# Antibody variants against a SpoVT-AbrB domain protein

The target is a SpoVT-AbrB domain-containing protein from Bacillaceae, and the sequence used here may be just one domain of it. The binding site spans several strands, their neighboring loops and a short helical stretch rich in charged residues. All structures and binding effects described here are computed, and none has been measured.

Target sequence: MSSMVCETRTFNKSGTITLPYKWRQQFGLLPGRLAELIYRNNCLTIKQAVTESTHNKRYISEKGTVHIPKELRDEMGITHHSPYSIHINEKEKCFVIKTE

Starting antibody Fv: VH: QVQLVESGGGVVRPGRSLRLSCAASGFTFRKYIMNWVRQAPGKGLEWVAYIGISGGTGYYRDSVKGRFTISRDDSKNTLYLQMNSLRTEDTAVYYCARGLGGADPDESPGGDREVWGLGTTVTVSS VL: DIVMTQSPLSLSVTPGEPASISCRSSQSYDDEDADALIDWYLQKPGHSPQLLIYLVSRRASGVPDRFSGSGSGTEYTLKISRVEAEDVGVYYCMQFIEDEFTFGQGTKLEIK

A model of the two together, with the target as the first chain:
Amino acid sequence: MSSMVCETRTFNKSGTITLPYKWRQQFGLLPGRLAELIYRNNCLTIKQAVTESTHNKRYISEKGTVHIPKELRDEMGITHHSPYSIHINEKEKCFVIKTE
Amino acid sequence: QVQLVESGGGVVRPGRSLRLSCAASGFTFRKYIMNWVRQAPGKGLEWVAYIGISGGTGYYRDSVKGRFTISRDDSKNTLYLQMNSLRTEDTAVYYCARGLGGADPDESPGGDREVWGLGTTVTVSS
Amino acid sequence: DIVMTQSPLSLSVTPGEPASISCRSSQSYDDEDADALIDWYLQKPGHSPQLLIYLVSRRASGVPDRFSGSGSGTEYTLKISRVEAEDVGVYYCMQFIEDEFTFGQGTKLEIK
Repeated sequence: MSSMVCETRTFNKSGTITLPYKWRQQFGLLPGRLAELIYRNNCLTIKQAVTESTHNKRYISEKGTVHIPKELRDEMGITHHSPYSIHINEKEKCFVIKTE
Repeated sequence: QVQLVESGGGVVRPGRSLRLSCAASGFTFRKYIMNWVRQAPGKGLEWVAYIGISGGTGYYRDSVKGRFTISRDDSKNTLYLQMNSLRTEDTAVYYCARGLGGADPDESPGGDREVWGLGTTVTVSS
Repeated sequence: DIVMTQSPLSLSVTPGEPASISCRSSQSYDDEDADALIDWYLQKPGHSPQLLIYLVSRRASGVPDRFSGSGSGTEYTLKISRVEAEDVGVYYCMQFIEDEFTFGQGTKLEIK
């Protein structure tokens, strides 16, 4: 599975990530819809939510922003100012957030 | 039909404990962040705690940290609030709520996004 | 501490007339592109609260389109274009920020 680095950033106090417009449009991550957040192997995956899933889900705001649940931020070991990179996986139509 | 039913309220003296329960039905309980919200007599709403879907960890307002413990049993579709070292200022109706703050919205067709119980009354007095 | 301040605290409205309720937060979201997590609730007399608006401006399922929400930064507004008798109750704004939920004090809406 290949992914490309899209951007590098630092986490904010609000615990949110704004998804790059070009790719969120292609992946169907549209305002008012739900994103699904999955943390595994030091990677946070953000993709279009599936109704039967029990993973954390958050609305995508009008600006394409998704809140990262506190329980996931605690598991990731991040605070504001923690660095991260946004990667894309075109095949899986998802964002992959890496902190290392 | 989506439903939340609180129980376990009562009248107790300061320093005592109570355990509240919230029985959930009509939805897949384990999918949702669950909340306790309280309302003192004649006062506004006050968030108390929430518990995530990964289990185990609760998040609390400052005034109840260390005294209250939120927990869930997904096999019983039940949310709990263990309230220790109760104070007179904890006197309130306690509501169980699903989907507070849009953080864990309901996508079921035709269902309400957010659900509240009818509340259970806790009175702490000497 | 995070505080949500509602204005007015009490409102008396003639049926068919508009109403407006504001909320001021003591803390704004720190990202220029981040949307606020602001909700509005109605608690009708003798009932538990019900959600009206989420994500600042989105109506919850079954909420009439006479209800609308707007705002940014520290200022948020709920508007009712034409008040009806069933709209009586206490309205609360709520903010989720820094992992805490904070309700405003409430605004009691009555019919004249």

Antibody residues carry the prefix H: for the heavy chain or L: for the light chain, and residues without a prefix belong to the target. Numbering is sequential along each chain, with no antibody scheme applied. Each design adds a mutation to the current lead, meaning the best design up to that point.

## CDR-L3 and CDR-H1

What does L:F96->Y do to the starting design?

Predicted affinity rises sharply, and this design becomes the current lead. The CDR-L3 phenylalanine rests against H67 on a target strand, and tyrosine keeps that contact while adding a hydroxyl. A more polar ring may suit the surroundings, but no new hydrogen bond appears. Elsewhere, L:D30 loses its contacts with K13, and L:D35 loses a hydrogen bond to the E62 backbone, so the contacts do not explain the gain.

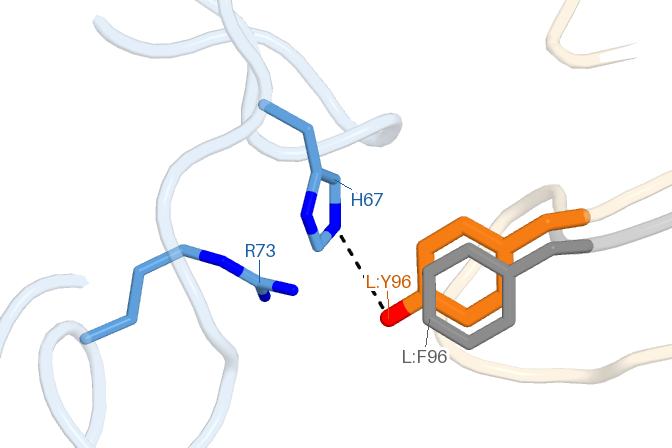
L:F96->Y near H67 and R73, with the old side chain in gray, the new one in orange and target residues in blue. Only one of the repeated predictions is pictured each time, with dashes for its possible hydrogen bonds; the description keeps to bonds found in a majority of the models.

With L:Y96 in place, how does H:K31->H fare?

The design is less likely to bind, by the model, and lysine stays. This CDR-H1 lysine lies against T54 and donates a hydrogen bond to the backbone of T51. Histidine preserves only the T54 contact, probably because its shorter, stiffer side chain cannot reach that backbone. A new salt bridge between L:D99 and K70 evidently does not make up the difference.

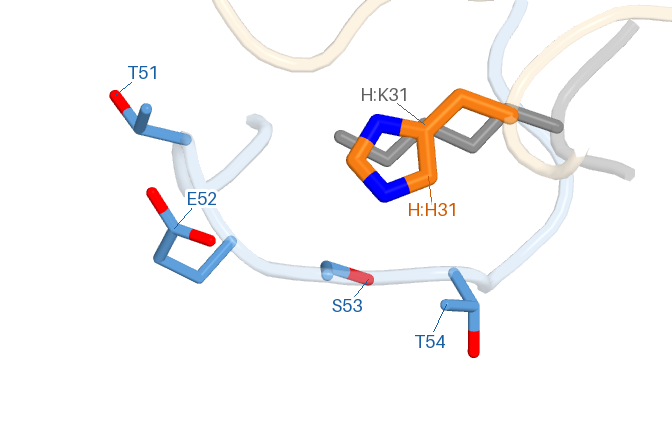
H:K31->H beside target residues T51, E52, S53 and T54.

## Along the CDR-H3 loop

What happens when H:G110->S adds a small polar side chain?

Predicted affinity falls, so the current lead keeps its glycine. H:G110 grazes the target's Y59, whereas serine has no lasting contact with the target. Both H:D104 and H:R113 gain hydrogen bonds to Y59, and H:D104 also packs against it, so the contacts alone do not account for the drop. The loop may need a backbone shape that glycine adopts more easily.

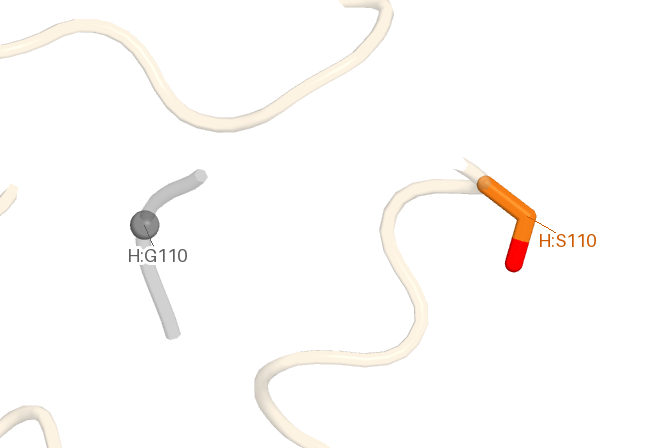
H:G110->S, with the old binder laid onto the new pose and no target residue near enough to draw.

And what of H:G101->N, near the other end of the loop?

This mutation is expected to enhance affinity, and it joins L:Y96 in the current lead. Glycine makes no consistent contact here, while asparagine just reaches K57 and R58 on a target strand. A neutral, polar amide is a reasonable neighbor for these basic residues. The contact is faint, however, so an effect on loop shape could also contribute.

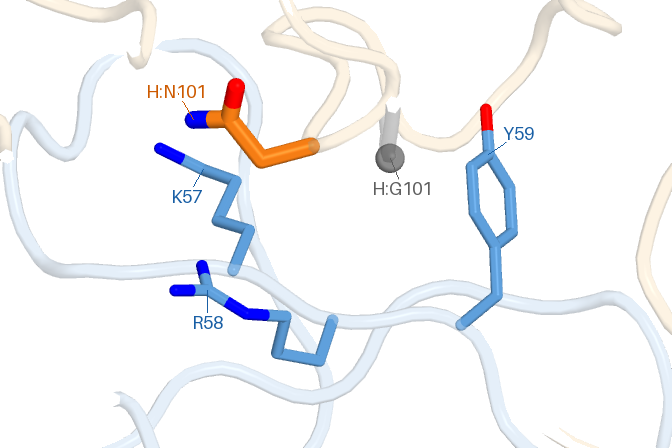
H:G101->N with target residues K57, R58 and Y59.

How does the loop respond to H:P109->S?

By the model, the design is much less likely to bind, and proline is retained. H:P109 only brushes Y59, and serine makes no steady contact at all. Farther along the loop, H:P105 stops packing against A49. Because proline restricts the backbone, a plausible reading is that H:P109 helps hold other parts of CDR-H3 against the target.

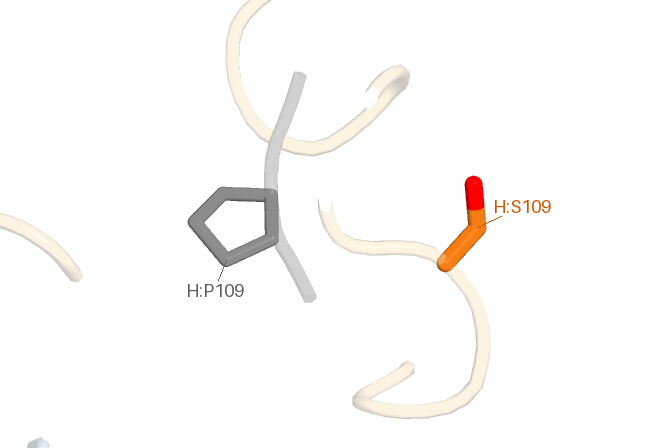
H:P109->S, with the old binder overlaid on the new pose and no target residue in drawing range.

What is the effect of removing a charge with H:D104->S?

Predicted affinity falls steeply, leaving the current lead unchanged. The aspartate lightly touches L34 and T51, while serine makes a similarly faint contact with Y59. Again H:P105 loses its packing against A49. The change of neighbors suggests that the loop shifts, and that aspartate matters more for positioning it than for gripping the target directly.

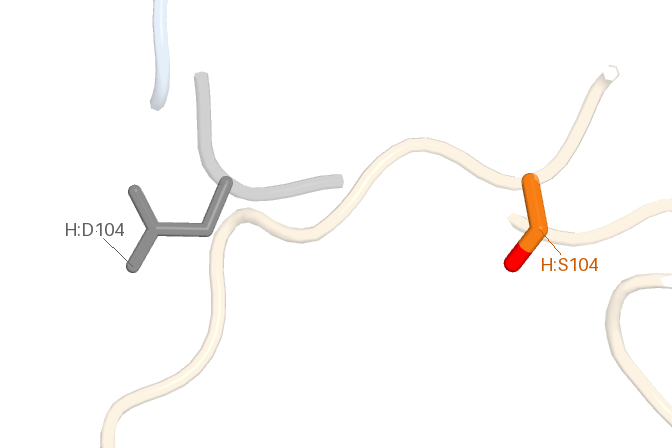
H:D104->S, with the earlier binder placed on the new pose and no target residue close enough to show.

## The light-chain loops and the base of CDR-H3

What follows from L:R58->P in CDR-L2?

The mutation is expected to reduce affinity and is not carried forward. In the current lead, this arginine forms a salt bridge with E62, donates a hydrogen bond to the P31 backbone and lies against P31 and G32. Proline keeps none of these contacts. It lacks the length, charge and hydrogen-bond donors of arginine, which probably explains the loss.

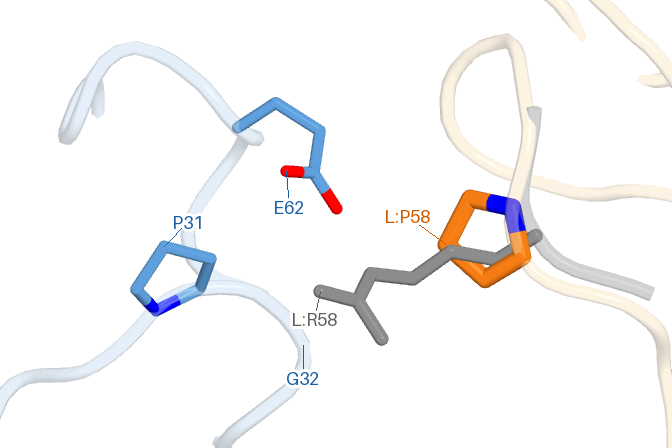
L:R58->P alongside target residues P31, G32 and E62.

How does an aromatic ring compare with the amide in H:N101->Y?

Predicted affinity is about the same, so asparagine stays. Where asparagine only skims K57 and R58, tyrosine packs against R58 and Y59. Aromatic rings often sit well against arginine and other rings, but the closer contact brings no net predicted benefit here. The cost of fitting in a larger side chain may cancel it.

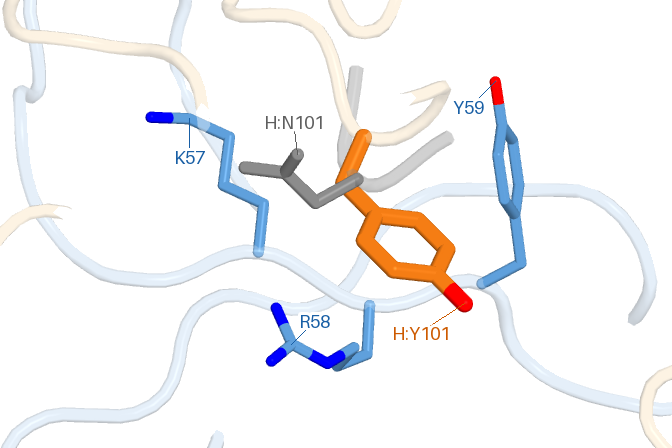
H:N101->Y next to K57, R58 and Y59 of the target.

What does L:D33->P do in CDR-L1?

It makes the antibody less likely to bind, by the model, and is set aside. The aspartate has glancing contacts with N12, T16, T18 and T65, while proline has no persistent partner. This patch of amide and hydroxyl groups may prefer a polar neighbor. Proline could also bend the loop unfavorably, and this design does not separate the two effects.

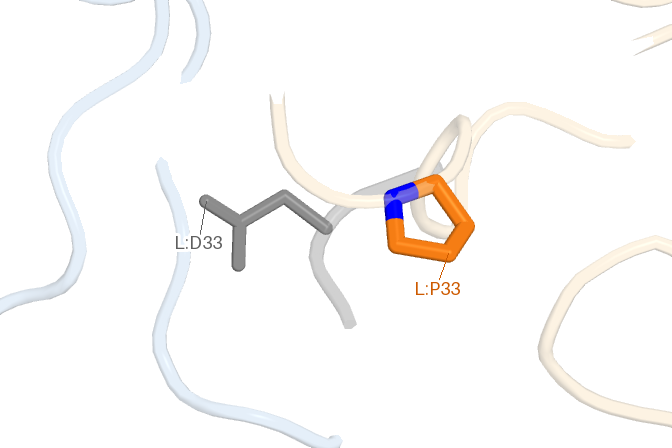
L:D33->P, with the old binder superposed on the new pose and no target residue near enough to appear.

What happens when L:D99->N turns an acid into an amide?

Predicted affinity falls a long way, and aspartate is kept. This CDR-L3 residue sits at the target's helix, packing against K70 and forming a salt bridge with R73. With asparagine, the model cannot place the antibody reliably, so the new contacts are unknown. Since the two side chains are nearly the same size, the missing negative charge is the likely cause.

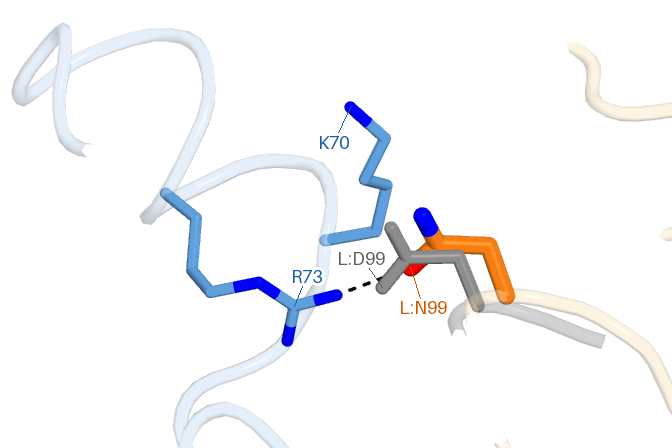
L:D99->N shown with target residues K70 and R73.

## CDR-H3 and CDR-L3

Where does H:N101->F stand against the current lead?

It is expected to reduce affinity greatly, and asparagine remains. Phenylalanine trades the light contacts with K57 and R58 for packing against R58, while H:P105 loses its contact with A49. Bulk alone cannot be the reason, because tyrosine is tolerated. The position may need a polar group on any large side chain, with a plain hydrophobic ring pulling the loop out of place.

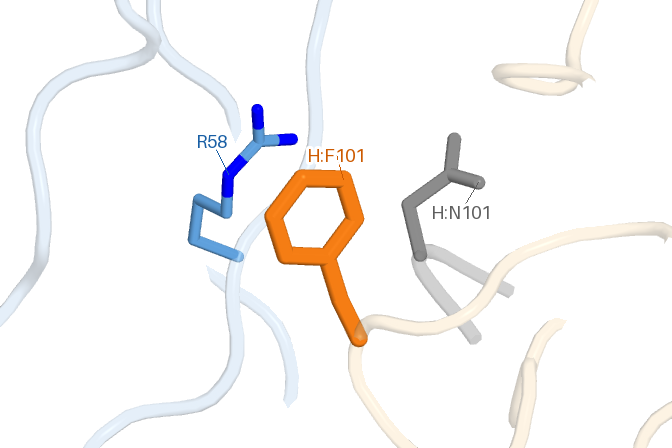
H:N101->F near the target's R58, with the old binder laid onto the new pose.

What about H:G102->I, one residue along?

The design is less likely to bind, by the model, so glycine stays. H:G102 makes slight contact with K57 and Y59, whereas isoleucine packs against R58. Elsewhere, L:D30 gains a hydrogen bond to the K13 backbone, but H:P105 loses its packing against both L34 and A49. The branched side chain seems to gain its own contact at the expense of the loop's wider fit.

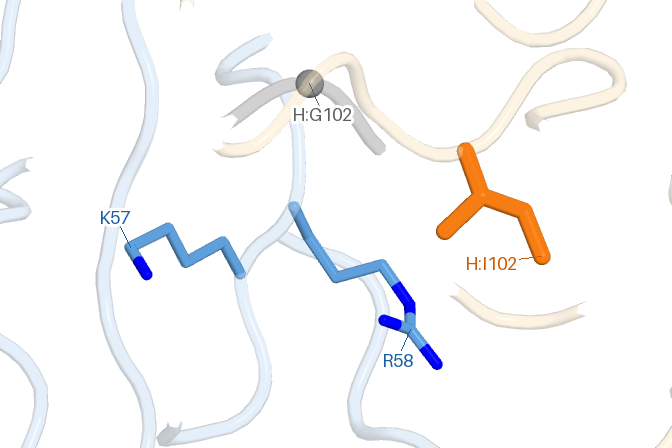
H:G102->I beside K57 and R58, with the old binder overlaid on the new pose.

How does a large ring fare opposite the helix in L:D99->W?

Predicted affinity falls sharply, and the mutation is dropped. Aspartate engages K70 and R73, but the tryptophan design yields no dependable pose from which to read contacts. Tryptophan can stack against basic side chains, yet it cannot form a salt bridge. Together with the asparagine result, this points to a need for negative charge, though bulk may add to the penalty.

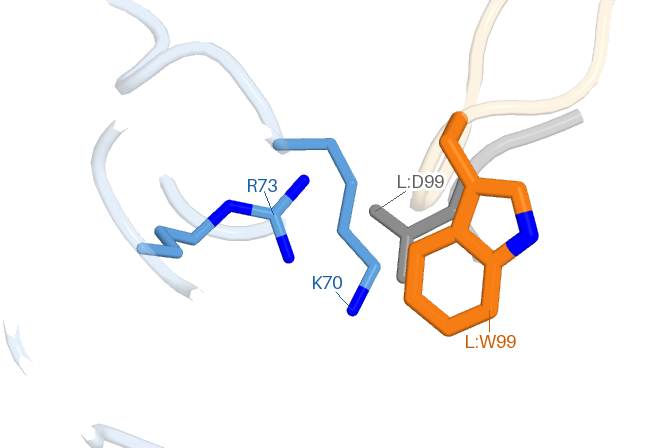
L:D99->W with K70 and R73 of the target.

What comes of H:P105->L in the middle of CDR-H3?

By the model, this design is far less likely to bind, and the current lead keeps proline. H:P105 nestles against L34, A49, V50 and T51, while leucine only grazes L34. L:R58 also loses its hydrogen bond to the P31 backbone and its contact with G32, although H:D104 gains a salt bridge with the target's R58. This largely nonpolar patch appears to favor proline's compact ring and fixed backbone over a longer hydrophobic side chain.

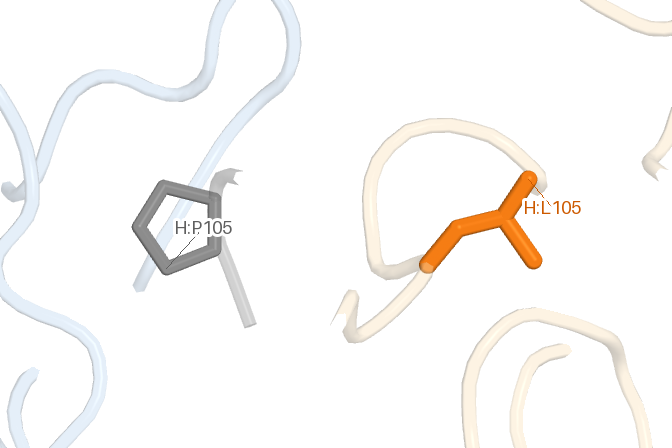
H:P105->L, with the earlier binder placed on the new pose and no target residue within drawing distance.

What does lengthening the amide with H:N101->Q do?

Predicted affinity is essentially unchanged, and asparagine is retained. Glutamine reaches far enough to pack against R58, where asparagine only brushes K57 and R58. As with tyrosine, a longer side chain with a polar end is tolerated, but its closer contact gives no clear advantage.

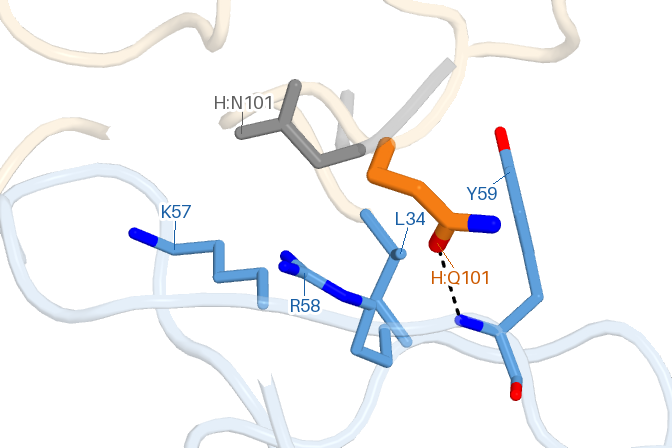
H:N101->Q among target residues L34, K57, R58 and Y59.

## The whole interface

The best design overall is L:F96->Y/H:G101->N. Its predicted affinity is far above that of the starting design, and its interface is modelled with confidence.

Final sequence: VH: QVQLVESGGGVVRPGRSLRLSCAASGFTFRKYIMNWVRQAPGKGLEWVAYIGISGGTGYYRDSVKGRFTISRDDSKNTLYLQMNSLRTEDTAVYYCARGLNGADPDESPGGDREVWGLGTTVTVSS VL: DIVMTQSPLSLSVTPGEPASISCRSSQSYDDEDADALIDWYLQKPGHSPQLLIYLVSRRASGVPDRFSGSGSGTEYTLKISRVEAEDVGVYYCMQYIEDEFTFGQGTKLEIK

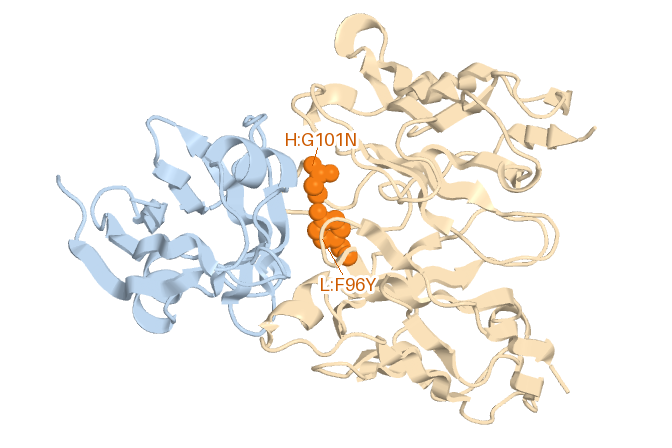
The final complex, with the target in pale blue, the binder in pale orange and the side chains that differ from the start as orange spheres.

What does this target want from a binder?

The predictions favor complementary charges on the light chain: aspartate at L:99 facing K70 and R73, and arginine at L:58 reaching E62 and the P31 backbone. They also favor tyrosine over phenylalanine at L:96 against H67, and lysine at H:31 for the T51 backbone. In CDR-H3, they favor a compact proline at H:105 on the patch formed by L34, A49, V50 and T51. A side chain with a polar end suits H:101, where asparagine, glutamine and tyrosine fare about equally.

Other modelled contacts are untested by mutation. H:R30 lies against T54, H:I53 and H:S54 form hydrogen bonds with E71, and H:Y59 engages K70 and D74. On the light chain, L:D35 pairs with K63, L:L37 meets H67, and L:Y54 and L:L55 rest against the target's Y59.

The predictions disfavor neutralizing L:D99, placing proline at L:33 or L:58, and putting phenylalanine at H:101. They also favor keeping H:G102, H:D104, H:P109 and H:G110, even though these residues hardly touch the target. Every design that loses the packing of H:P105 against A49 has lower predicted affinity, whatever contacts it gains elsewhere.